User: Which surface does this minibinder cover on its target, mitochondrial acetyl-coenzyme A synthetase 2-like from Scleractinia?

Target: MDDVINVSGKRLGTAEIEDAMDNHKSVAETAVVGFPHPIKGEGIYAYAILKDDATISAEDLRKDLKALVRQKIGSFAVPEVIQVVSGLPKTRSGKIMRRILRKVAQGKPDELGDVSTLADPSVVEEIVRQHLELMQHVRAKRR

Starting binder: SLYAFLNSLSEEIRIIFQYLLYIFAQGDEEDIKETAREFKETGKIDKAGEALEEISDNEEFKDQIEEVQEKLRELRNQ

Structure prediction before any mutation:
Amino acid sequence: MDDVINVSGKRLGTAEIEDAMDNHKSVAETAVVGFPHPIKGEGIYAYAILKDDATISAEDLRKDLKALVRQKIGSFAVPEVIQVVSGLPKTRSGKIMRRILRKVAQGKPDELGDVSTLADPSVVEEIVRQHLELMQHVRAKRR
Amino acid sequence: SLYAFLNSLSEEIRIIFQYLLYIFAQGDEEDIKETAREFKETGKIDKAGEALEEISDNEEFKDQIEEVQEKLRELRNQ
Repeated sequence: MDDVINVSGKRLGTAEIEDAMDNHKSVAETAVVGFPHPIKGEGIYAYAILKDDATISAEDLRKDLKALVRQKIGSFAVPEVIQVVSGLPKTRSGKIMRRILRKVAQGKPDELGDVSTLADPSVVEEIVRQHLELMQHVRAKRR
Repeated sequence: SLYAFLNSLSEEIRIIFQYLLYIFAQGDEEDIKETAREFKETGKIDKAGEALEEISDNEEFKDQIEEVQEKLRELRNQ
């Protein structure tokens, strides 16, 4: 059963957004989760993994992915955040641990619960580190 | 830590503050315009201002809170 995000009363499958972003030639994998939104019910938070040989910057990838989602689905489905990371948190069997991804998107990385089934804890460390950097960069919007 | 601070806030204030941090950090021009419209239409701009003022005396994060307050004022004035 696919996860569903409720954006302004519209049900939006996370798989549809992931599929749109997976069309980018530099993207190896994506995962999309919801987070609480002060107006719309839920906002859209995406994680994107670059292919090993990709040379595009994280900033340029984010611009490309937002444009792809806008074109293929519509502006209401465009993620508010796209975090470009080197891997997704997975069990040893390869299942994406979406609970971890949701907790980070909610700003609650201290509430991950039992992480003993993680195949590679360093993936979670990177995801949390980048999230902290995102949360701290508001004041630095100069070109 | 920033996460400990966020966890100390009421859920409503945390949701507002965290959303503003996200949109002001990664929002493009179109995202900002849509947020401005939605916040004005729903009255959330006033509630966001109240939420930020309630947390504005935090010495550790006051610079970041002030920057978000300034961006919220810009959003109100378009």

Expert: It covers the target's F35–K40 strand and loop, the A105–P109 stretch and the helix and tail from H131 to V138, with V81, K66 and R70 to one side. The binder's second helix supplies much of the contact. Every structure and outcome here is computed, with nothing measured.

User: Binder E67, in helix 5, rests against target V138. What does E67Y do?

Expert: The predicted effect is neutral, so the parent sequence stays. Tyrosine lies against the same valine, and its ring finds no new partner.

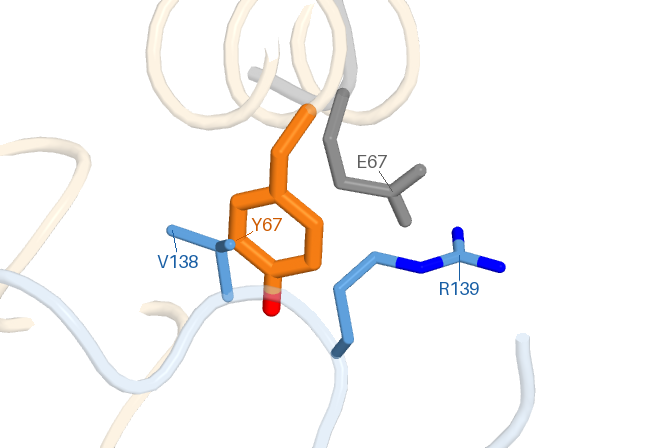
E67Y beside target V138 and R139, with the old side chain gray, the new one orange and target residues blue. Dashes in these pictures mark polar contacts in a single prediction; some don't hold up in repeat predictions, and the text doesn't count them.

User: In helix 2, R14 hydrogen-bonds to the target's Q106 backbone, close to the like charge of K108. How about R14W?

Expert: The modelled interaction gets weaker. Tryptophan contacts target G107 and M135, but the hydrogen bond goes, as do binder Q18's bonds to the target backbone. Those polar links probably outweigh any relief of charge repulsion.

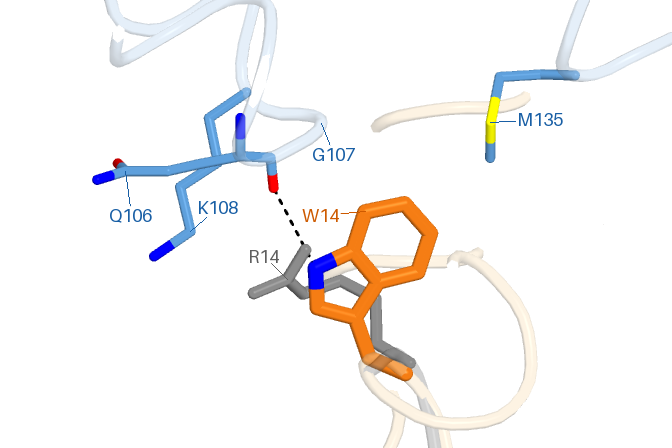
R14W with target Q106, G107, K108 and M135.

User: What about L2F, L21Q, Q26P and E67F together? L2 touches target L132 and M135, L21 touches M135, and E67 touches V138. Q26 lies against target V81 and L134 and hydrogen-bonds with K66 and I82.

Expert: This mutant scores far below the parent sequence, with no reliable binding arrangement predicted. Proline may distort helix 2, and glutamine makes a hydrophobic contact polar, but no single mutation can be blamed.

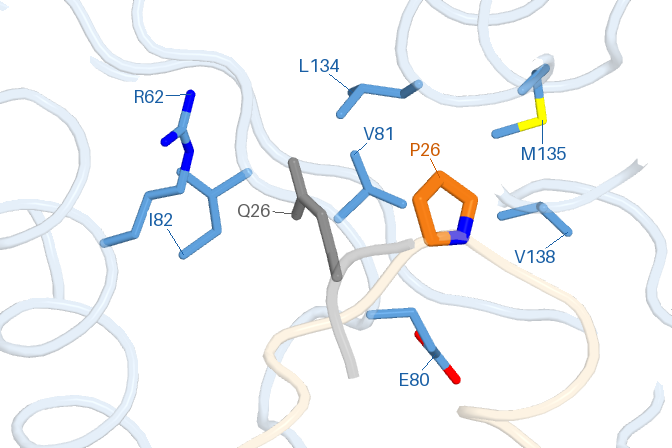
Q26P with target E80, V81, I82 and L134.

User: Q18, in helix 2, hydrogen-bonds to the target backbone at A105 and Q106 and touches M135. And Q18E?

Expert: Its predicted effect is negative. Glutamate keeps the M135 contact but loses both bonds. It has no donor for backbone carbonyls, and its charge is probably unwelcome beside them.

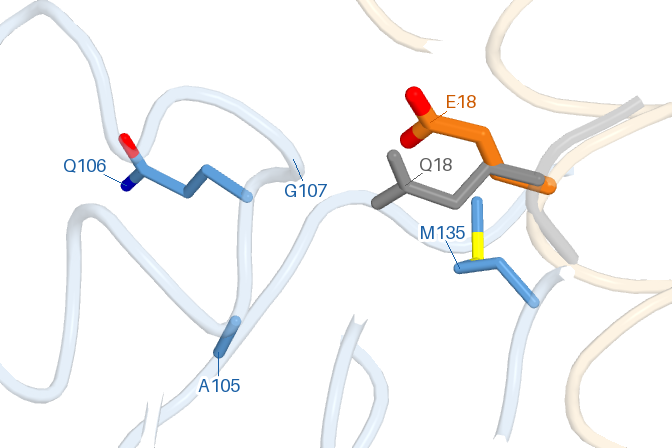
Q18E with target A105, Q106, G107 and M135.

User: Q26G removes the side chain that lies on target V81 and L134 and bonds to the I82 backbone. What follows?

Expert: The modelled interaction weakens. Glycine only grazes L134, so the likely cost is lost packing and hydrogen bonding, perhaps with a looser helix end.

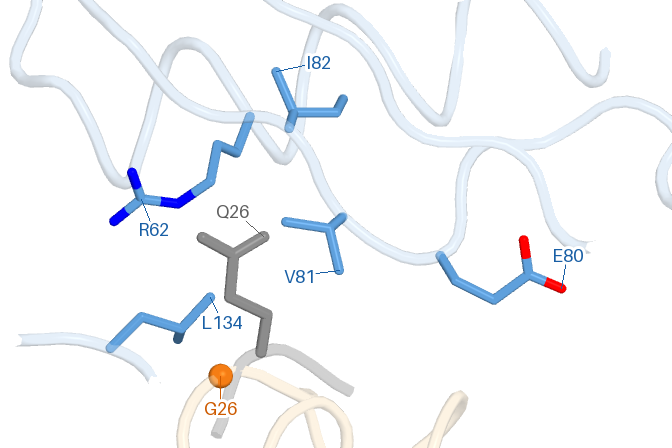
Q26G with target V81, I82 and L134.

User: Y19, in helix 2, covers target F35, H37 and P38 and hydrogen-bonds to H37. How does Y19N compare?

Expert: It scores level with the parent sequence, which is retained. Asparagine still touches H37 and P38 and bonds to the target's P36 backbone, perhaps compensating for the missing ring.

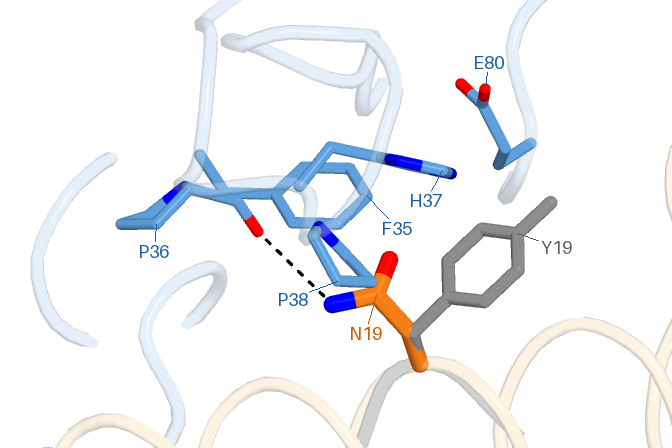
Y19N with target F35, P36, H37 and P38.

User: Suppose L2M, Q18N, E67M and K71N are combined. L2 touches target L132 and M135, Q18 bonds to A105 and Q106, and E67 and K71 both meet V138.

Expert: The predicted effect is neutral, and none is carried forward. N18 hardly reaches the target, and M2 keeps only L132. However, M67 adds target A140 and N71 bonds to the R139 backbone, so gains along the tail may offset the losses.

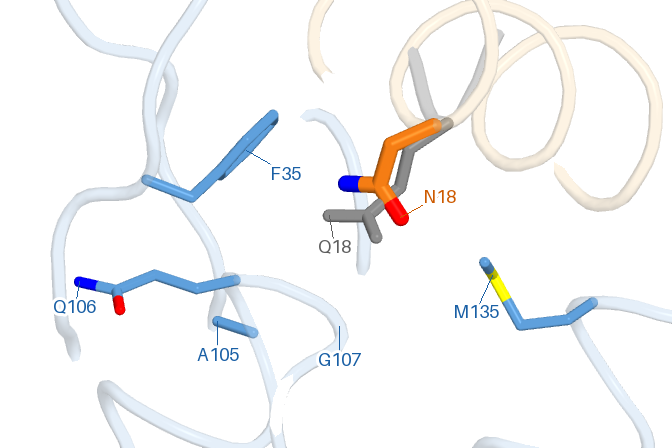
Q18N with target A105, Q106, G107 and M135.

User: E38, in helix 3, forms a salt bridge with target K40. What happens with E38Y?

Expert: The mutant scores below the parent sequence. Tyrosine lies against target I39 and K40 but cannot pair with the lysine's charge, and binder K44 loses its hold on I39. An acid seems to suit this spot better.

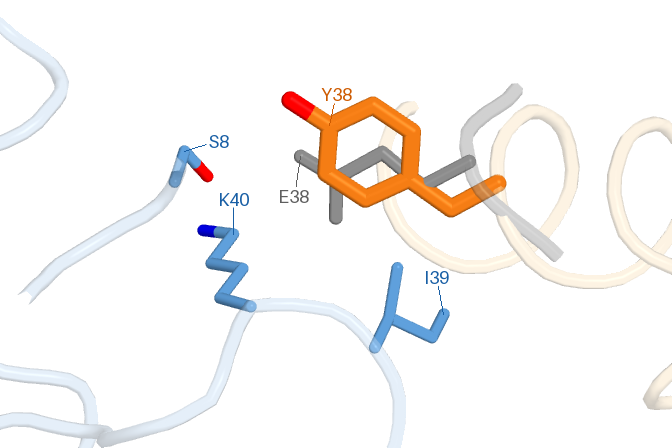
E38Y with target I39 and K40.

User: Consider Y3D, Y19W, L21V and E38D. Y3, in helix 1, contacts target G107, P109, H131 and L132, hydrogen-bonding to the latter two. Y19 covers target F35, H37 and P38, L21 touches M135, and E38 pairs with K40.

Expert: Together they weaken the modelled interaction. W19 and V21 add target I39 and V138 respectively, but D3 retains only P109, and D38 makes no salt bridge. Losing Y3's broad contact is a plausible cause, though it is not isolated.

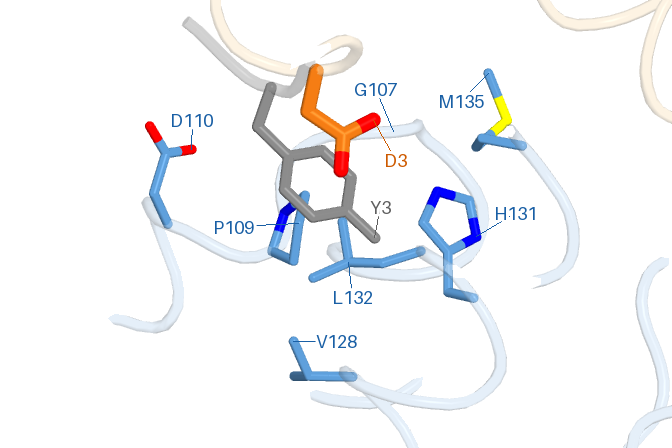
Y3D with target G107, P109, H131 and L132.

User: And Y19W alone, replacing the ring over target F35, H37 and P38?

Expert: The predicted effect is negative. Tryptophan hydrogen-bonds to target H37 and E80 but leaves F35, while binder F39 and K44 lose their contacts with the target's P38–I39 loop. Since the smaller asparagine is tolerated, bulk may be the problem.

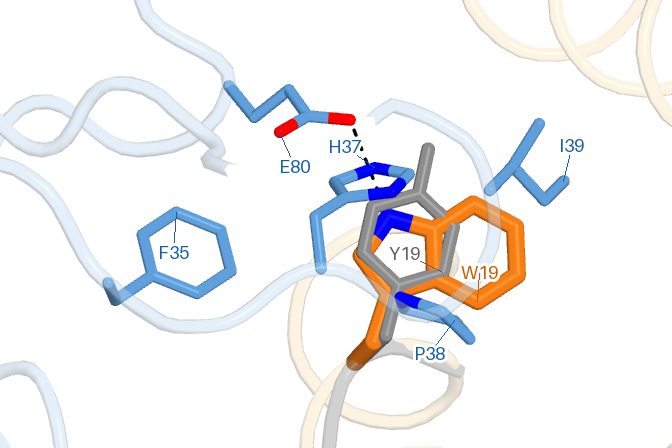
Y19W with target F35, H37, P38 and E80.

User: What if E67, against target V138, loses its charge through E67Q?

Expert: The modelled interaction is about as strong as before, and the parent sequence stands. Glutamine keeps V138 and also reaches target R142. As with tyrosine, this position appears permissive.

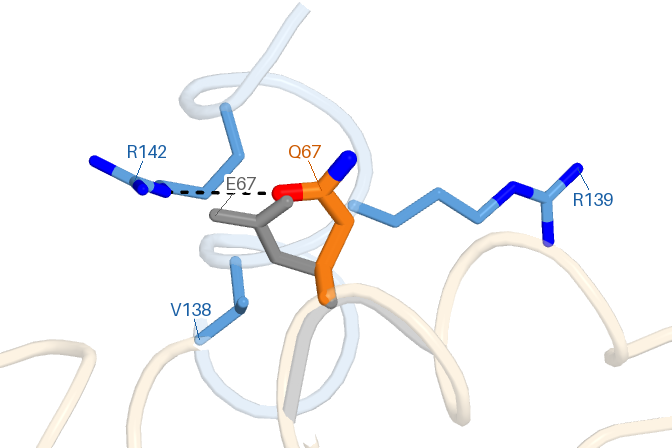
E67Q with target V138, R139 and R142.

User: I15, in helix 2, sits against target P36, H37 and P38. What does I15T give?

Expert: It scores above the parent sequence and replaces it. Threonine touches the same three residues, so the contacts do not explain the gain. A smaller, more polar side chain may simply fit this loop better.

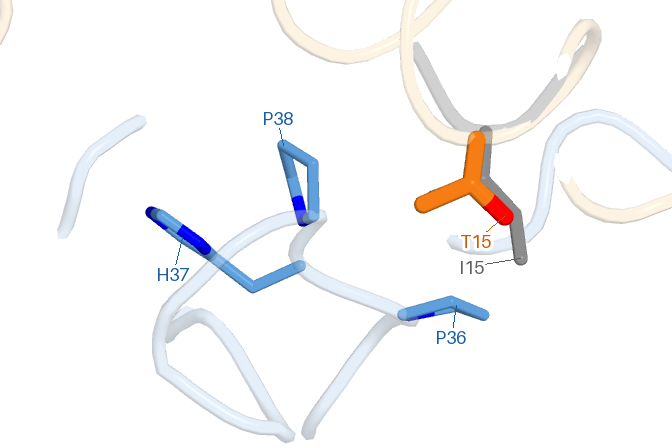
I15T with target P36, H37 and P38.

User: K44, in helix 4, leans on target I39. How does K44M fare?

Expert: The predicted effect is positive, and M44 joins T15 in the parent sequence. Methionine contacts both P38 and I39 of the target, and binder T42 now meets I39 too. An uncharged, flexible chain probably suits these nonpolar residues better than lysine.

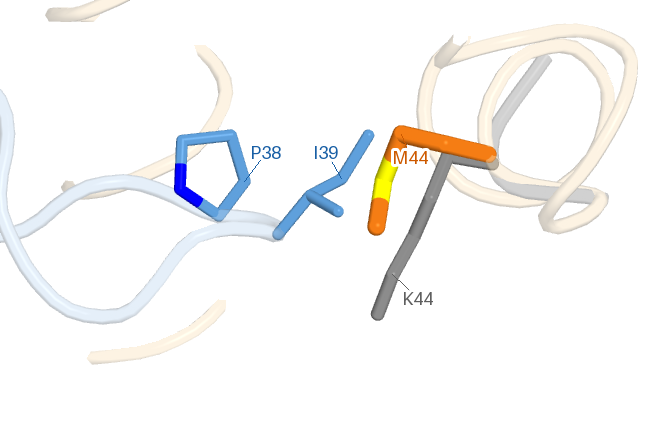
K44M with target P38 and I39.

User: What about L2M, F17Y, E38D and F61Y? L2 touches target L132 and M135, and E38 pairs with K40, while F17 and F61 have no consistent target contact.

Expert: The modelled interaction gets stronger, and all four enter the parent sequence. M2 and D38 preserve the old contacts, and neither tyrosine settles on the target. Binder L6 gains target M135 and binder L21 gains V138, suggesting closer packing, but the credit cannot be divided.

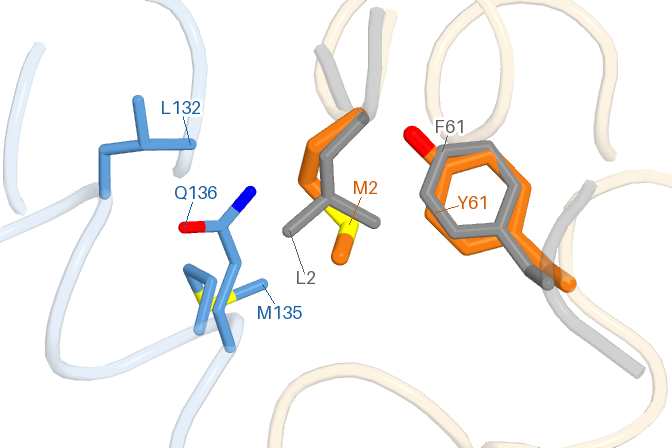
L2M and F61Y with target L132, M135 and Q136.

User: Q64, in helix 5, hydrogen-bonds to the target backbone at M135 and V138. And Q64K?

Expert: This one scores below the parent sequence. Lysine turns to target Q136 instead. Although new bonds form to target R139, binder M2 and L6 lose M135 and L21 loses V138. Glutamine may hold the target's tail in place for that packing.

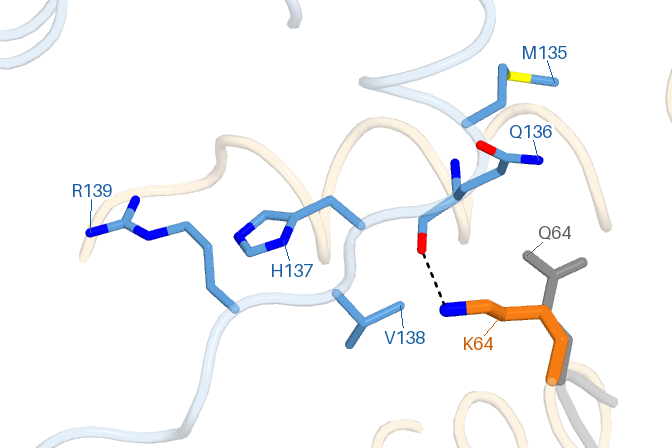
Q64K with target M135, Q136, V138 and R139.

User: D31, in helix 3, makes a salt bridge with target K66. What is the effect of D31H?

Expert: Little change is predicted, so D31 stays. Histidine touches target V78 and E80, while binder D28 and E30 form salt bridges with target R70, possibly making up for the lost pair.

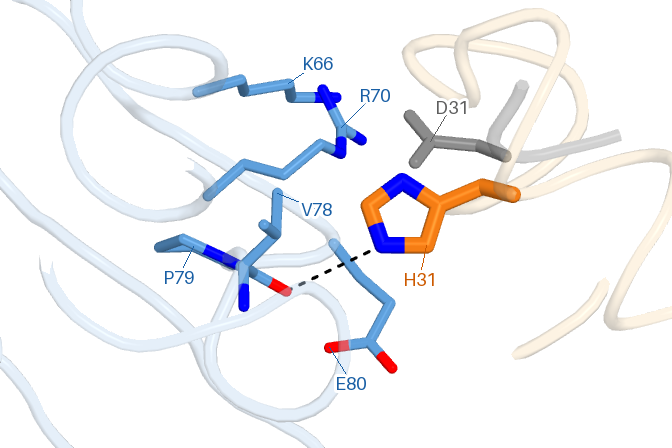
D31H with target K66, R70, V78 and E80.

User: Take R14N, Q18F, Y19V and Q26E together. R14 now bonds to the target backbone at Q106 and G107, Q18 at A105 and Q106, and Q26 at I82. Y19 covers target F35, H37, P38 and E80.

Expert: The predicted effect is strongly negative, and the binder has no dependable placement. Three hydrogen-bond donors in helix 2 are shortened or removed at once, which plausibly undoes its grip, though their separate shares are unknown.

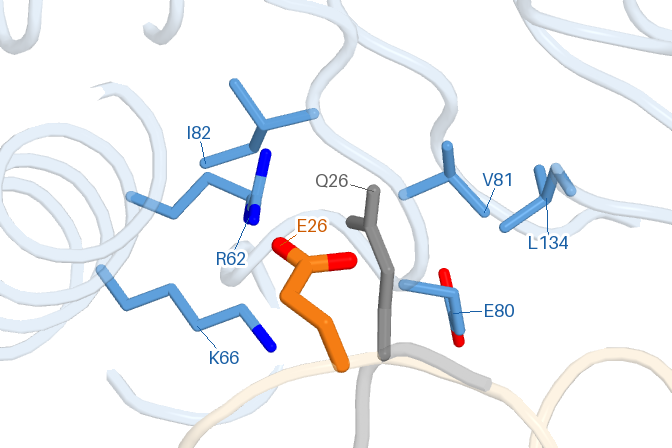
Q26E laid onto the parent sequence's pose, with target K66, V81, I82 and L134.

User: Which design is best overall?

Expert: The one carrying L2M, I15T, F17Y, E38D, K44M and F61Y. It scores far above the starting binder, with a confidently predicted interface.

Final binder: SMYAFLNSLSEEIRTIYQYLLYIFAQGDEEDIKETARDFKETGMIDKAGEALEEISDNEEYKDQIEEVQEKLRELRNQ

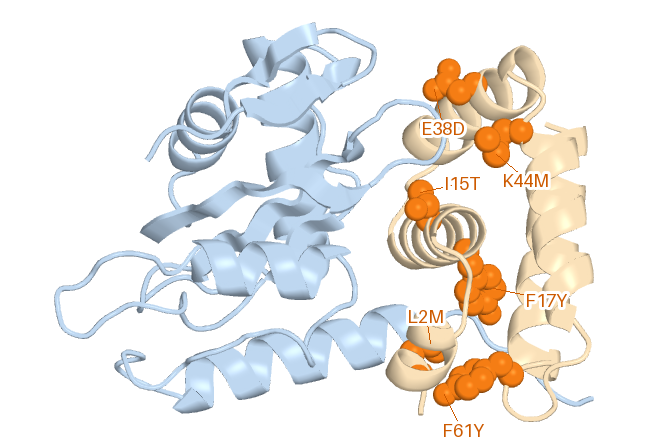
The final complex, with the target pale blue, the binder pale orange and side chains that differ from the start as orange spheres.

User: So what does this target want from a binder?

Expert: The predictions favor nonpolar packing around target L132, L134, M135 and V138, supplied by binder M2, L6, L21 and A25. Binder Y3 and Y22 add broad aromatic contacts and hydrogen bonds to target H131, although neither is mutated alone.

They also favor side chains that hydrogen-bond to the target's exposed backbone: arginine at binder position 14 and glutamine at 18, 26 and 64. Along the target's P36–K40 loop, they prefer threonine at binder position 15, methionine at 44 and an acid at 38, with tyrosine or asparagine at 19. Binder position 67 is permissive, and 31 tolerates losing its charge.

The changes they disfavor in the binder are tryptophan at 14 or 19, glutamate at 18, glycine at 26, tyrosine at 38, lysine at 64, and replacing several of helix 2's hydrogen-bonding residues at once.